The target is a thioredoxin-dependent peroxiredoxin from a Deltaproteobacteria bacterium.

Target sequence: MKLQIGDKVPDFTTTAAFRDTDGRPQSSKWTLSEQVKKAPVLMVFYPGDNTRVCTKQLCDYRDNWASLSRFKVQIVGVSTNDKESHEKFAAEQNFQFPLLDDSSKEICRQLGMLMFGIGIAQRGFILVDAEMKARYVFKELLPVFKRTAAEVAEILKTHVN

Starting minibinder: DFEKAFFEFLDRLEELYEKAEKTGDTSPILAAARGFLKAHPNSEEAKKFYREIKKYVEKKKSQ

A model of the two together, with the target as the first chain:
Amino acid sequence: MKLQIGDKVPDFTTTAAFRDTDGRPQSSKWTLSEQVKKAPVLMVFYPGDNTRVCTKQLCDYRDNWASLSRFKVQIVGVSTNDKESHEKFAAEQNFQFPLLDDSSKEICRQLGMLMFGIGIAQRGFILVDAEMKARYVFKELLPVFKRTAAEVAEILKTHVN
Amino acid sequence: DFEKAFFEFLDRLEELYEKAEKTGDTSPILAAARGFLKAHPNSEEAKKFYREIKKYVEKKKSQ
């Protein structure tokens, strides 16, 4: 399926992995339709945990979190790794945002973010508004390319009040 | 296997892109993409990556 701006985003429930205030790995149930009621959601799709390009991308967001967190938006990472991998990755890197378990590949498949031959996530973004509509959809031409925290801040400035 | 090879390829590409930004020489990038395709000749992803990398390299040379 190829998601376009203005399309209704299919709902899903998964496990979000994060670190608590003590830096310990935690996880909780996470449903997109419930979360968008609190604030829009930026899904950051990345090919895999603990890989060099993905780690550099997500650490850049961690290191520049003040510039991202000032927007009223929830930032979540998505890859086809499971919650245990995500818990370890998020805790080791001290990410301020959760990582969603897509080990079933259904989120990536339904949202057009799966590399079918490899079975991992594309690198890209989907911004979902309070009405469950896609407000921004982006897929990197090559997965070696990534967006900086500054570029993400510009995306949020453009598409989120 | 292929997933691992893909991530090693990505890591190598990132290094080569960083070097090319400094040197202006994109020939190592194309060589790496060709090598990945040669190692995985039946992969539609490897064919796609080679095509897109070749386009990128050619566009950079014309700039």

The structures here are models, and every effect on binding is predicted from them rather than measured.

Is the binder swap F9Y a predicted upgrade?

Result: No, a downgrade. Position 9, in the binder's first helix, makes no steady target contact as either phenylalanine or tyrosine. Contacts shift elsewhere, with binder Y56 leaving target F145, but they do not clearly explain the loss. The starting sequence remains the working design.

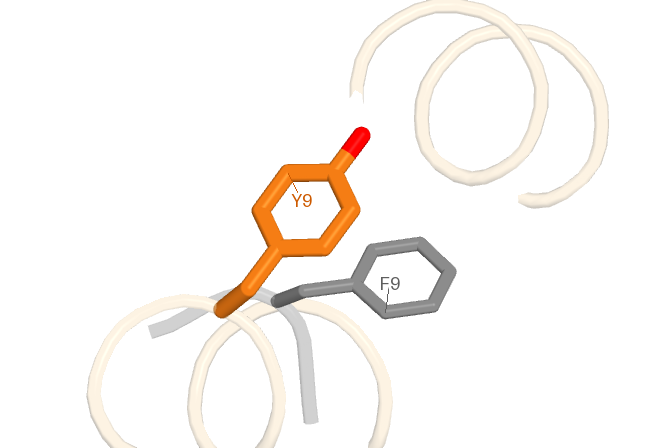
F9Y, with the old side chain gray and the new one orange; target residues, blue in these close-ups, are too distant to be drawn. Each close-up shows one of several predicted models, with close polar atoms joined by dashes; only those that persist from model to model count as bonds in the text.

Would E52M be expected to hurt how this binder sticks to the target?

Result: Yes, it's predicted to hurt. In the binder's third helix, E52 lies against target L141 and L142. Methionine keeps L142 and trades L141 for F116. Although a nonpolar side chain looks suited to these neighbors, binder F6 loses target P143 and binder L10 loses target V144, which may outweigh any benefit. E52 stays.

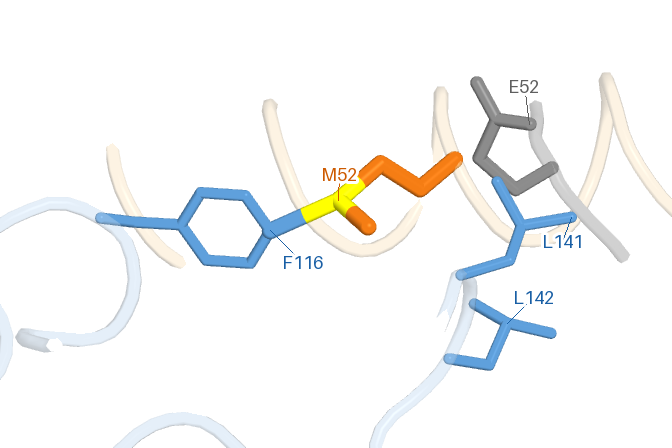
E52M beside target F116, L141 and L142.

Does E14D/E45Q make this a weaker binder in the models?

Result: Not weaker; stronger, in fact. In the first helix, the shorter D14 gives up a salt bridge to target K146 but keeps those to R52 and K56, and binder E18 now pairs with R52 too. In the third helix, Q45 hydrogen-bonds to the backbone of target F116, where E45 used G117. A neutral amide may suit that nonpolar loop better than a charge, though neither swap can be credited alone. Both enter the working design.

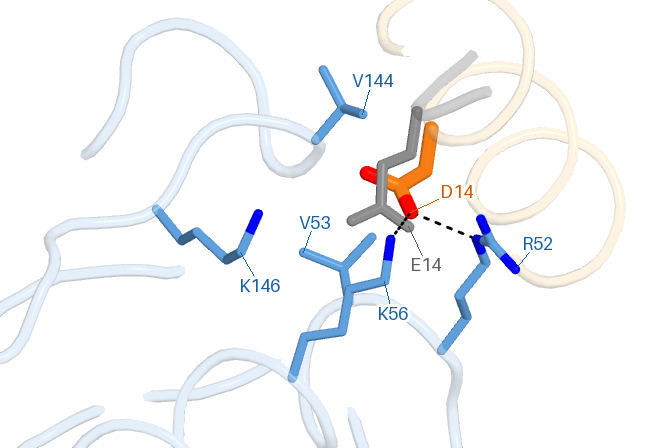
E14D with target R52, V53, K56, V144 and K146.

Does L10F improve predicted binding?

Result: No, it's roughly neutral. L10, in the first helix, rests on target P143 and V144, while phenylalanine holds only P143. The extra bulk seems to be tolerated without adding anything, so L10 stays.

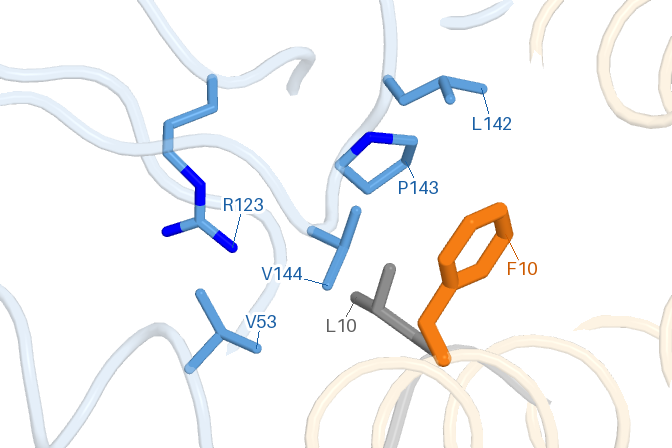
L10F among target V53, R123, L142, P143 and V144.

Up, down, or flat: predicted binding after F7W/Q45Y?

Result: Flat. W7, in the first helix, covers the same target residues as F7: P47, G48, T51 and I120. Y45 keeps the hydrogen bond to the target's F116 backbone and adds contact with M115. The larger rings fit but bring no net gain, and the working design is unchanged.

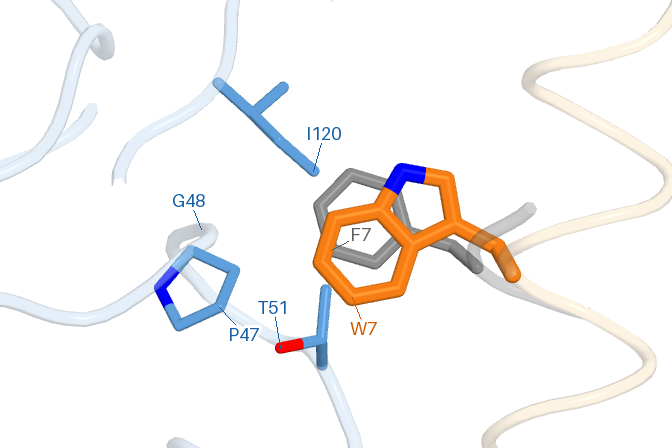
F7W against target P47, G48, T51 and I120.

Would the F2M/L10G/Q45V variant be expected to hurt the binder's grip?

Result: Yes, it should weaken binding. Near the binder's N-terminus, F2 sits on target I118, which M2 only grazes. G10 has no side chain to cover target P143 and V144, and glycine also tends to destabilize helices. V45 retains target I118 but cannot make the side-chain hydrogen bond to F116. Any of these could contribute, and none is kept.

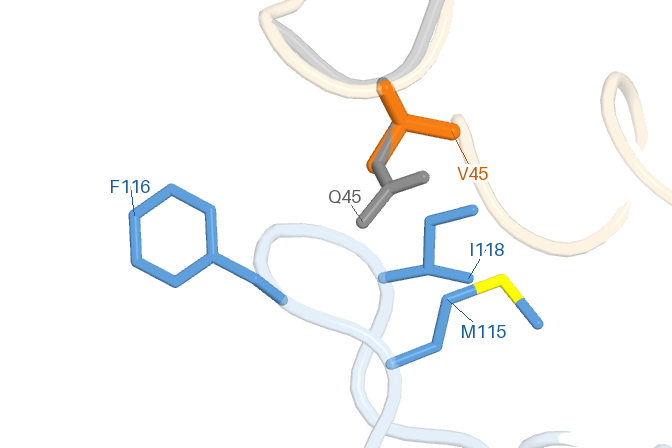
Q45V near target M115, F116 and I118.

Is F7I/D14E an upgrade, as modeled?

Result: No, a downgrade. I7 keeps target P47, T51 and I120 but loses G48, while E14 still forms salt bridges with target R52 and K56. Isoleucine, branched close to the backbone, may fit less well, or restoring the longer acid may undo part of the earlier gain. This variant cannot separate the two, and it is dropped.

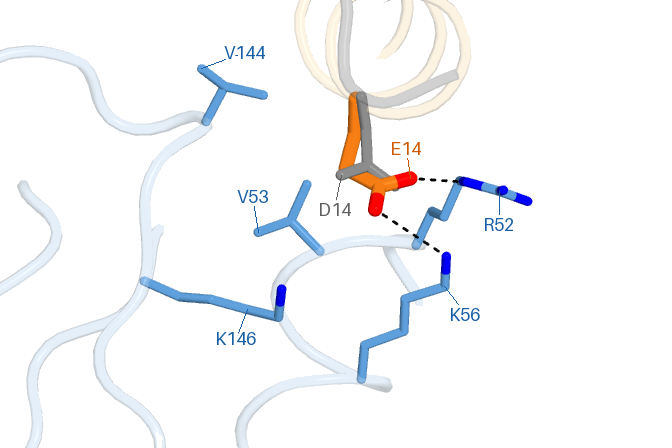
D14E with target R52, V53, K56, V144 and K146.

Would F7Q/E18R hurt the modeled hold on the target?

Result: Yes, it's predicted to hurt badly. Q7 gains a hydrogen bond to the backbone of target P47 but loses G48 and I120. Farther along the first helix, E18's salt bridges to target R52 and K56 give way to an arginine close to the positive K56. Lost nonpolar packing and charge repulsion are both plausible causes. Neither swap is kept.

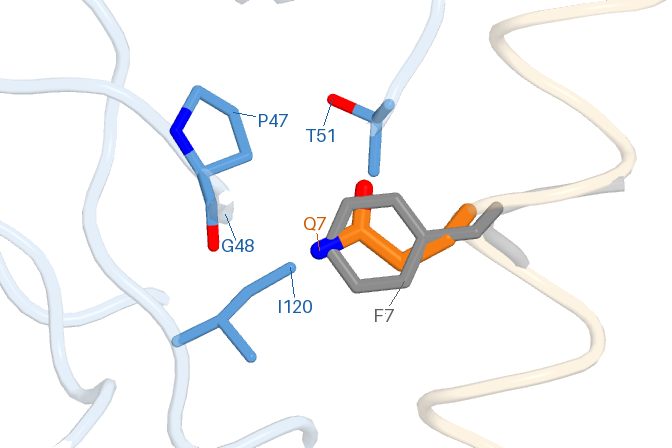
F7Q beside target P47, G48, T51 and I120.

Might F6Q make this a weaker binder?

Result: Yes, a far weaker one by prediction. From the first helix, F6 spans target M115, I118, I120 and P143, linking separate loops. Glutamine reaches only the isoleucines. This lone swap suggests that the hydrophobic patch needs a large nonpolar partner, and F6 stays.

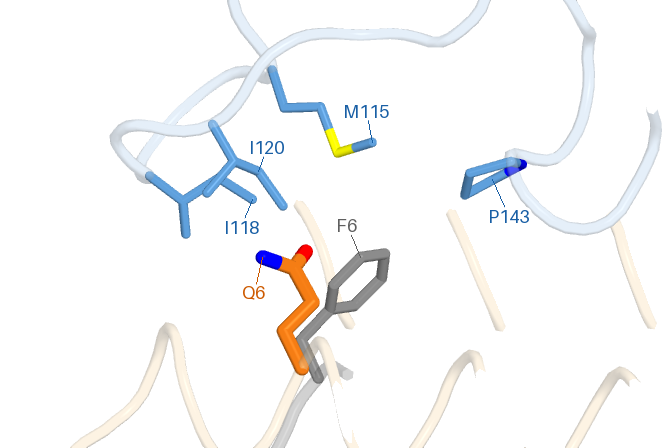
F6Q among target M115, I118, I120 and P143.

Does Q45H improve computed binding?

Result: No, it's about neutral. Histidine preserves the hydrogen bond to the target's F116 backbone and the contact with I118, while its other packing moves from F116 to M115. The position seems to accept different side chains that can donate this bond. Q45 remains.

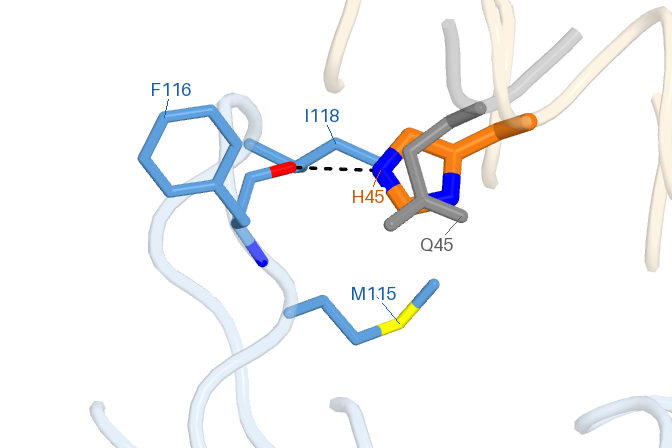
Q45H near target M115, F116 and I118.

Up, down, or flat: expected binding after Y17H/F49Y/Y56L?

Result: Down. Y17, in the first helix, lies on target V144 and F145, whereas H17 makes no steady contact. In the third helix, Y49 keeps target L142 and P143 and adds a hydrogen bond to the V144 backbone, and L56 still meets F145. Binder L10 and L13 also slip off this loop, so thinner nonpolar coverage may outweigh the new bond. No single swap can be blamed, and all are discarded.

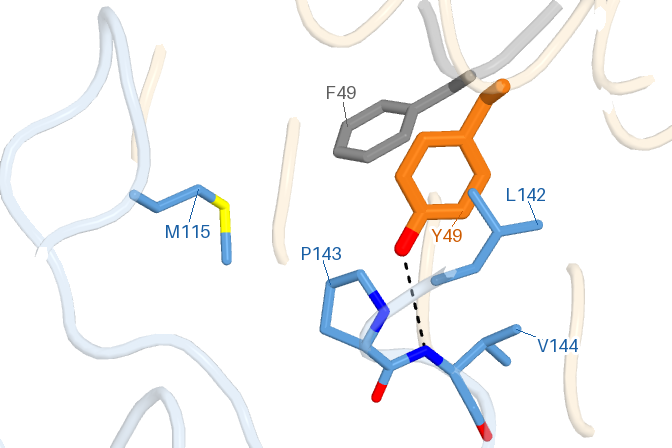
F49Y with target M115, L142, P143 and V144.

Would the F7W/D11F variant loosen the binder's predicted grip?

Result: Yes, it would weaken it sharply. W7 again matches the contacts of F7. In the first helix, F11 still touches target R52 but lacks D11's hydrogen bond to its backbone, and it removes a negative charge beside the arginine. Since W7 was tolerated alongside Y45, D11F is the likelier cause, though it is not tested alone. The pair is set aside.

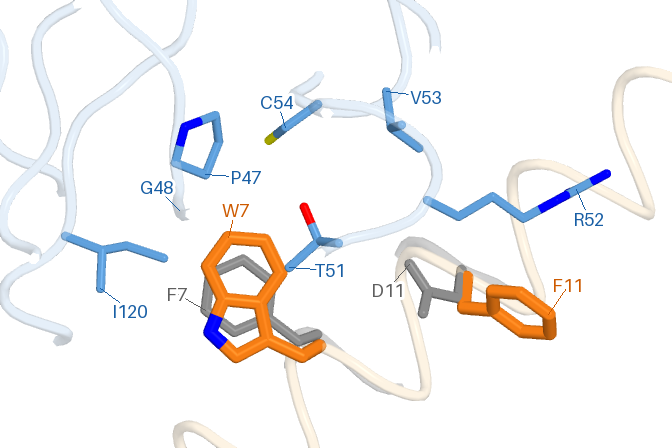
F7W/D11F with target P47, G48, T51, R52, V53, C54 and I120.

Is E18D a predicted upgrade?

Result: Yes, an upgrade. Aspartate keeps the salt bridges to target R52 and K56. Elsewhere, binder D14 settles against K56 and binder K48 hydrogen-bonds to the target's L141 backbone, although some packing on V144 and F116 is lost. The shorter acid may hold the same charge pairs with less flexibility to give up. D18 joins the working design.

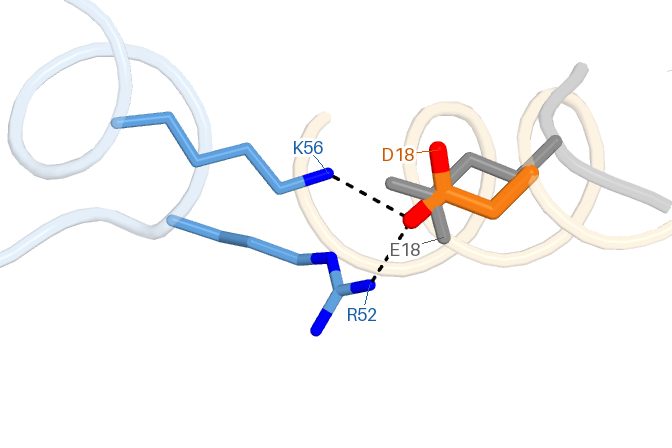
E18D facing target R52 and K56.

Would F2Y be expected to hurt how the binder sticks?

Result: No, likely no real effect. Either ring rests on target I118, and the added hydroxyl finds no target partner. Binder L10 and L13 regain target V144 without a clear benefit. F2 stays.

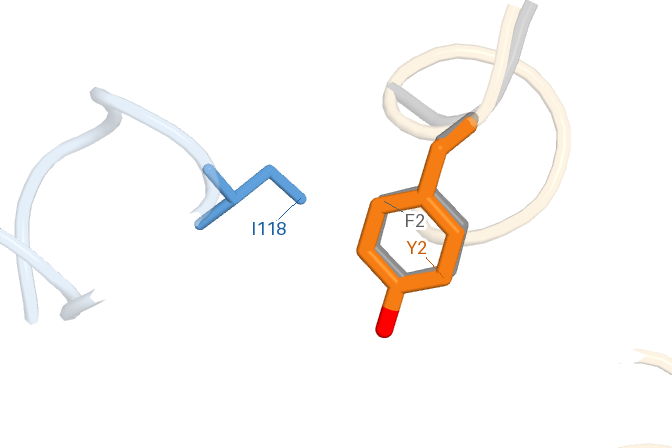
F2Y next to target I118.

Does E8S make the binder weaker in the models?

Result: Not weaker, just equivalent. Neither side chain at this first-helix position has steady contact with the target, which fits the lack of change. E8 is retained.

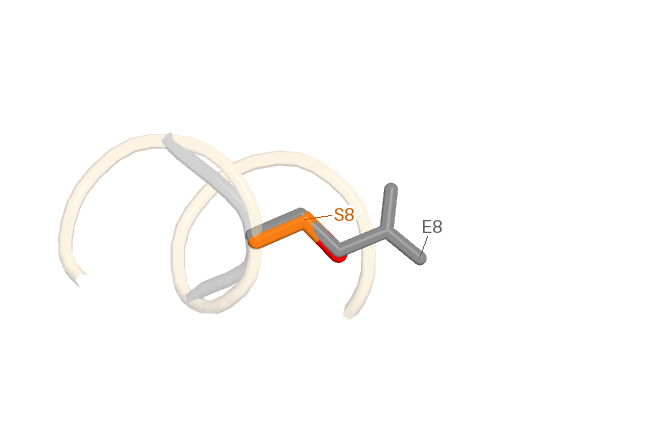
E8S, with no target residue near enough to be drawn.

Does F7L/L13V/E15A improve predicted binding?

Result: Yes. All of these swaps lie in the first helix. L7 keeps target P47, T51 and I120, V13 sits on target V144 where L13 only brushed it, and A15 largely withdraws from target R52. Binder E3 gains a hydrogen bond to the target's G119 backbone and L10 returns to V144, while Y17 leaves V144 and F145. Smaller side chains may let the helix seat differently, but the credit belongs to the set, which enters the working design.

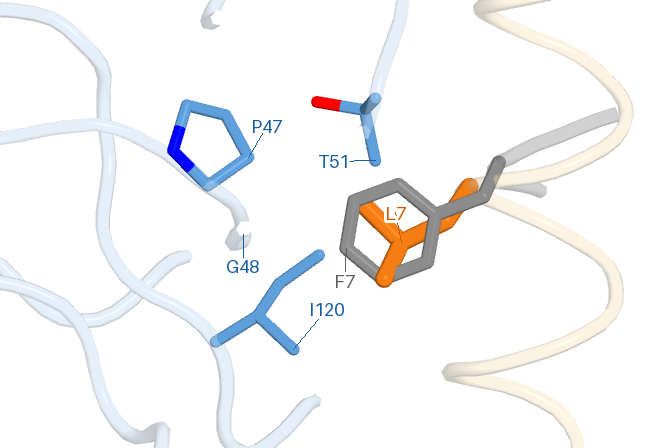
F7L against target P47, G48, T51 and I120.

Up, down, or flat: modeled binding after F49L?

Result: Down, by a lot. F49 lies across target L142, P143 and V144, whereas leucine only skims L142 and P143. Being nonpolar is apparently not enough here without the ring's reach and broad face. F49 stays.

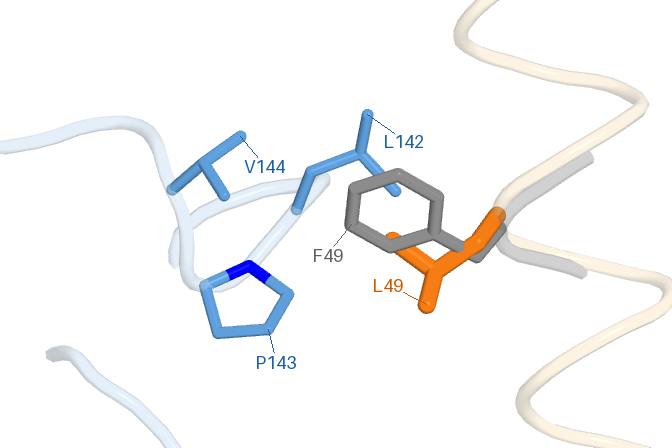
F49L beside target L142, P143 and V144.

The best design overall carries F7L/L13V/E14D/E15A/E18D/E45Q. It is predicted to bind far better than the start, and its interface is modeled with confidence.

Final sequence: DFEKAFLEFLDRVDALYDKAEKTGDTSPILAAARGFLKAHPNSEQAKKFYREIKKYVEKKKSQ

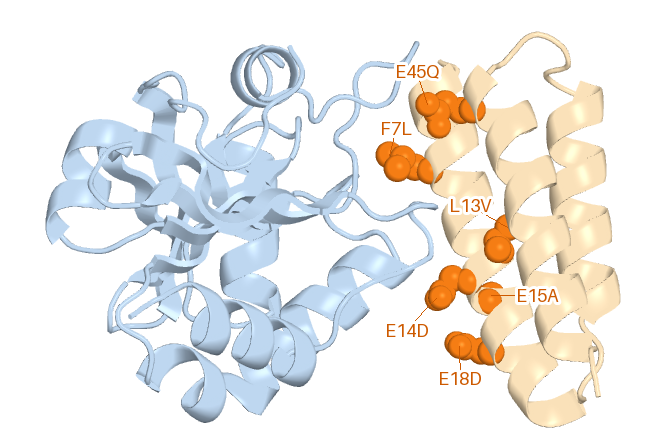
The final complex, with the target pale blue, the binder pale orange and the side chains that differ from the start as orange spheres.

For this target, the predictions favor nonpolar coverage of its loops, anchored by binder F6 on target M115, I118, I120 and P143 and by binder F49 on target L142, P143 and V144. Binder F2, L7, L10 and V13 extend that surface. Position 7 need not be aromatic, as leucine appears in the best design, but the variants with isoleucine or glutamine there fare worse.

At the target's R52 and K56, the predictions favor short acids: binder D14 and D18 for salt bridges, and D11 for a hydrogen bond to the R52 backbone. Binder position 45 suits a donor to the target's F116 backbone, such as glutamine or histidine.

The models argue against F6Q, F49L, E52M and F9Y, the last despite its distance from the target. Combined swaps also suggest avoiding glycine at binder position 10, a bulky ring at 11 and a positive charge at 18. Larger rings at 2, 7, 10 and 45 bring no predicted gain in the variants tried.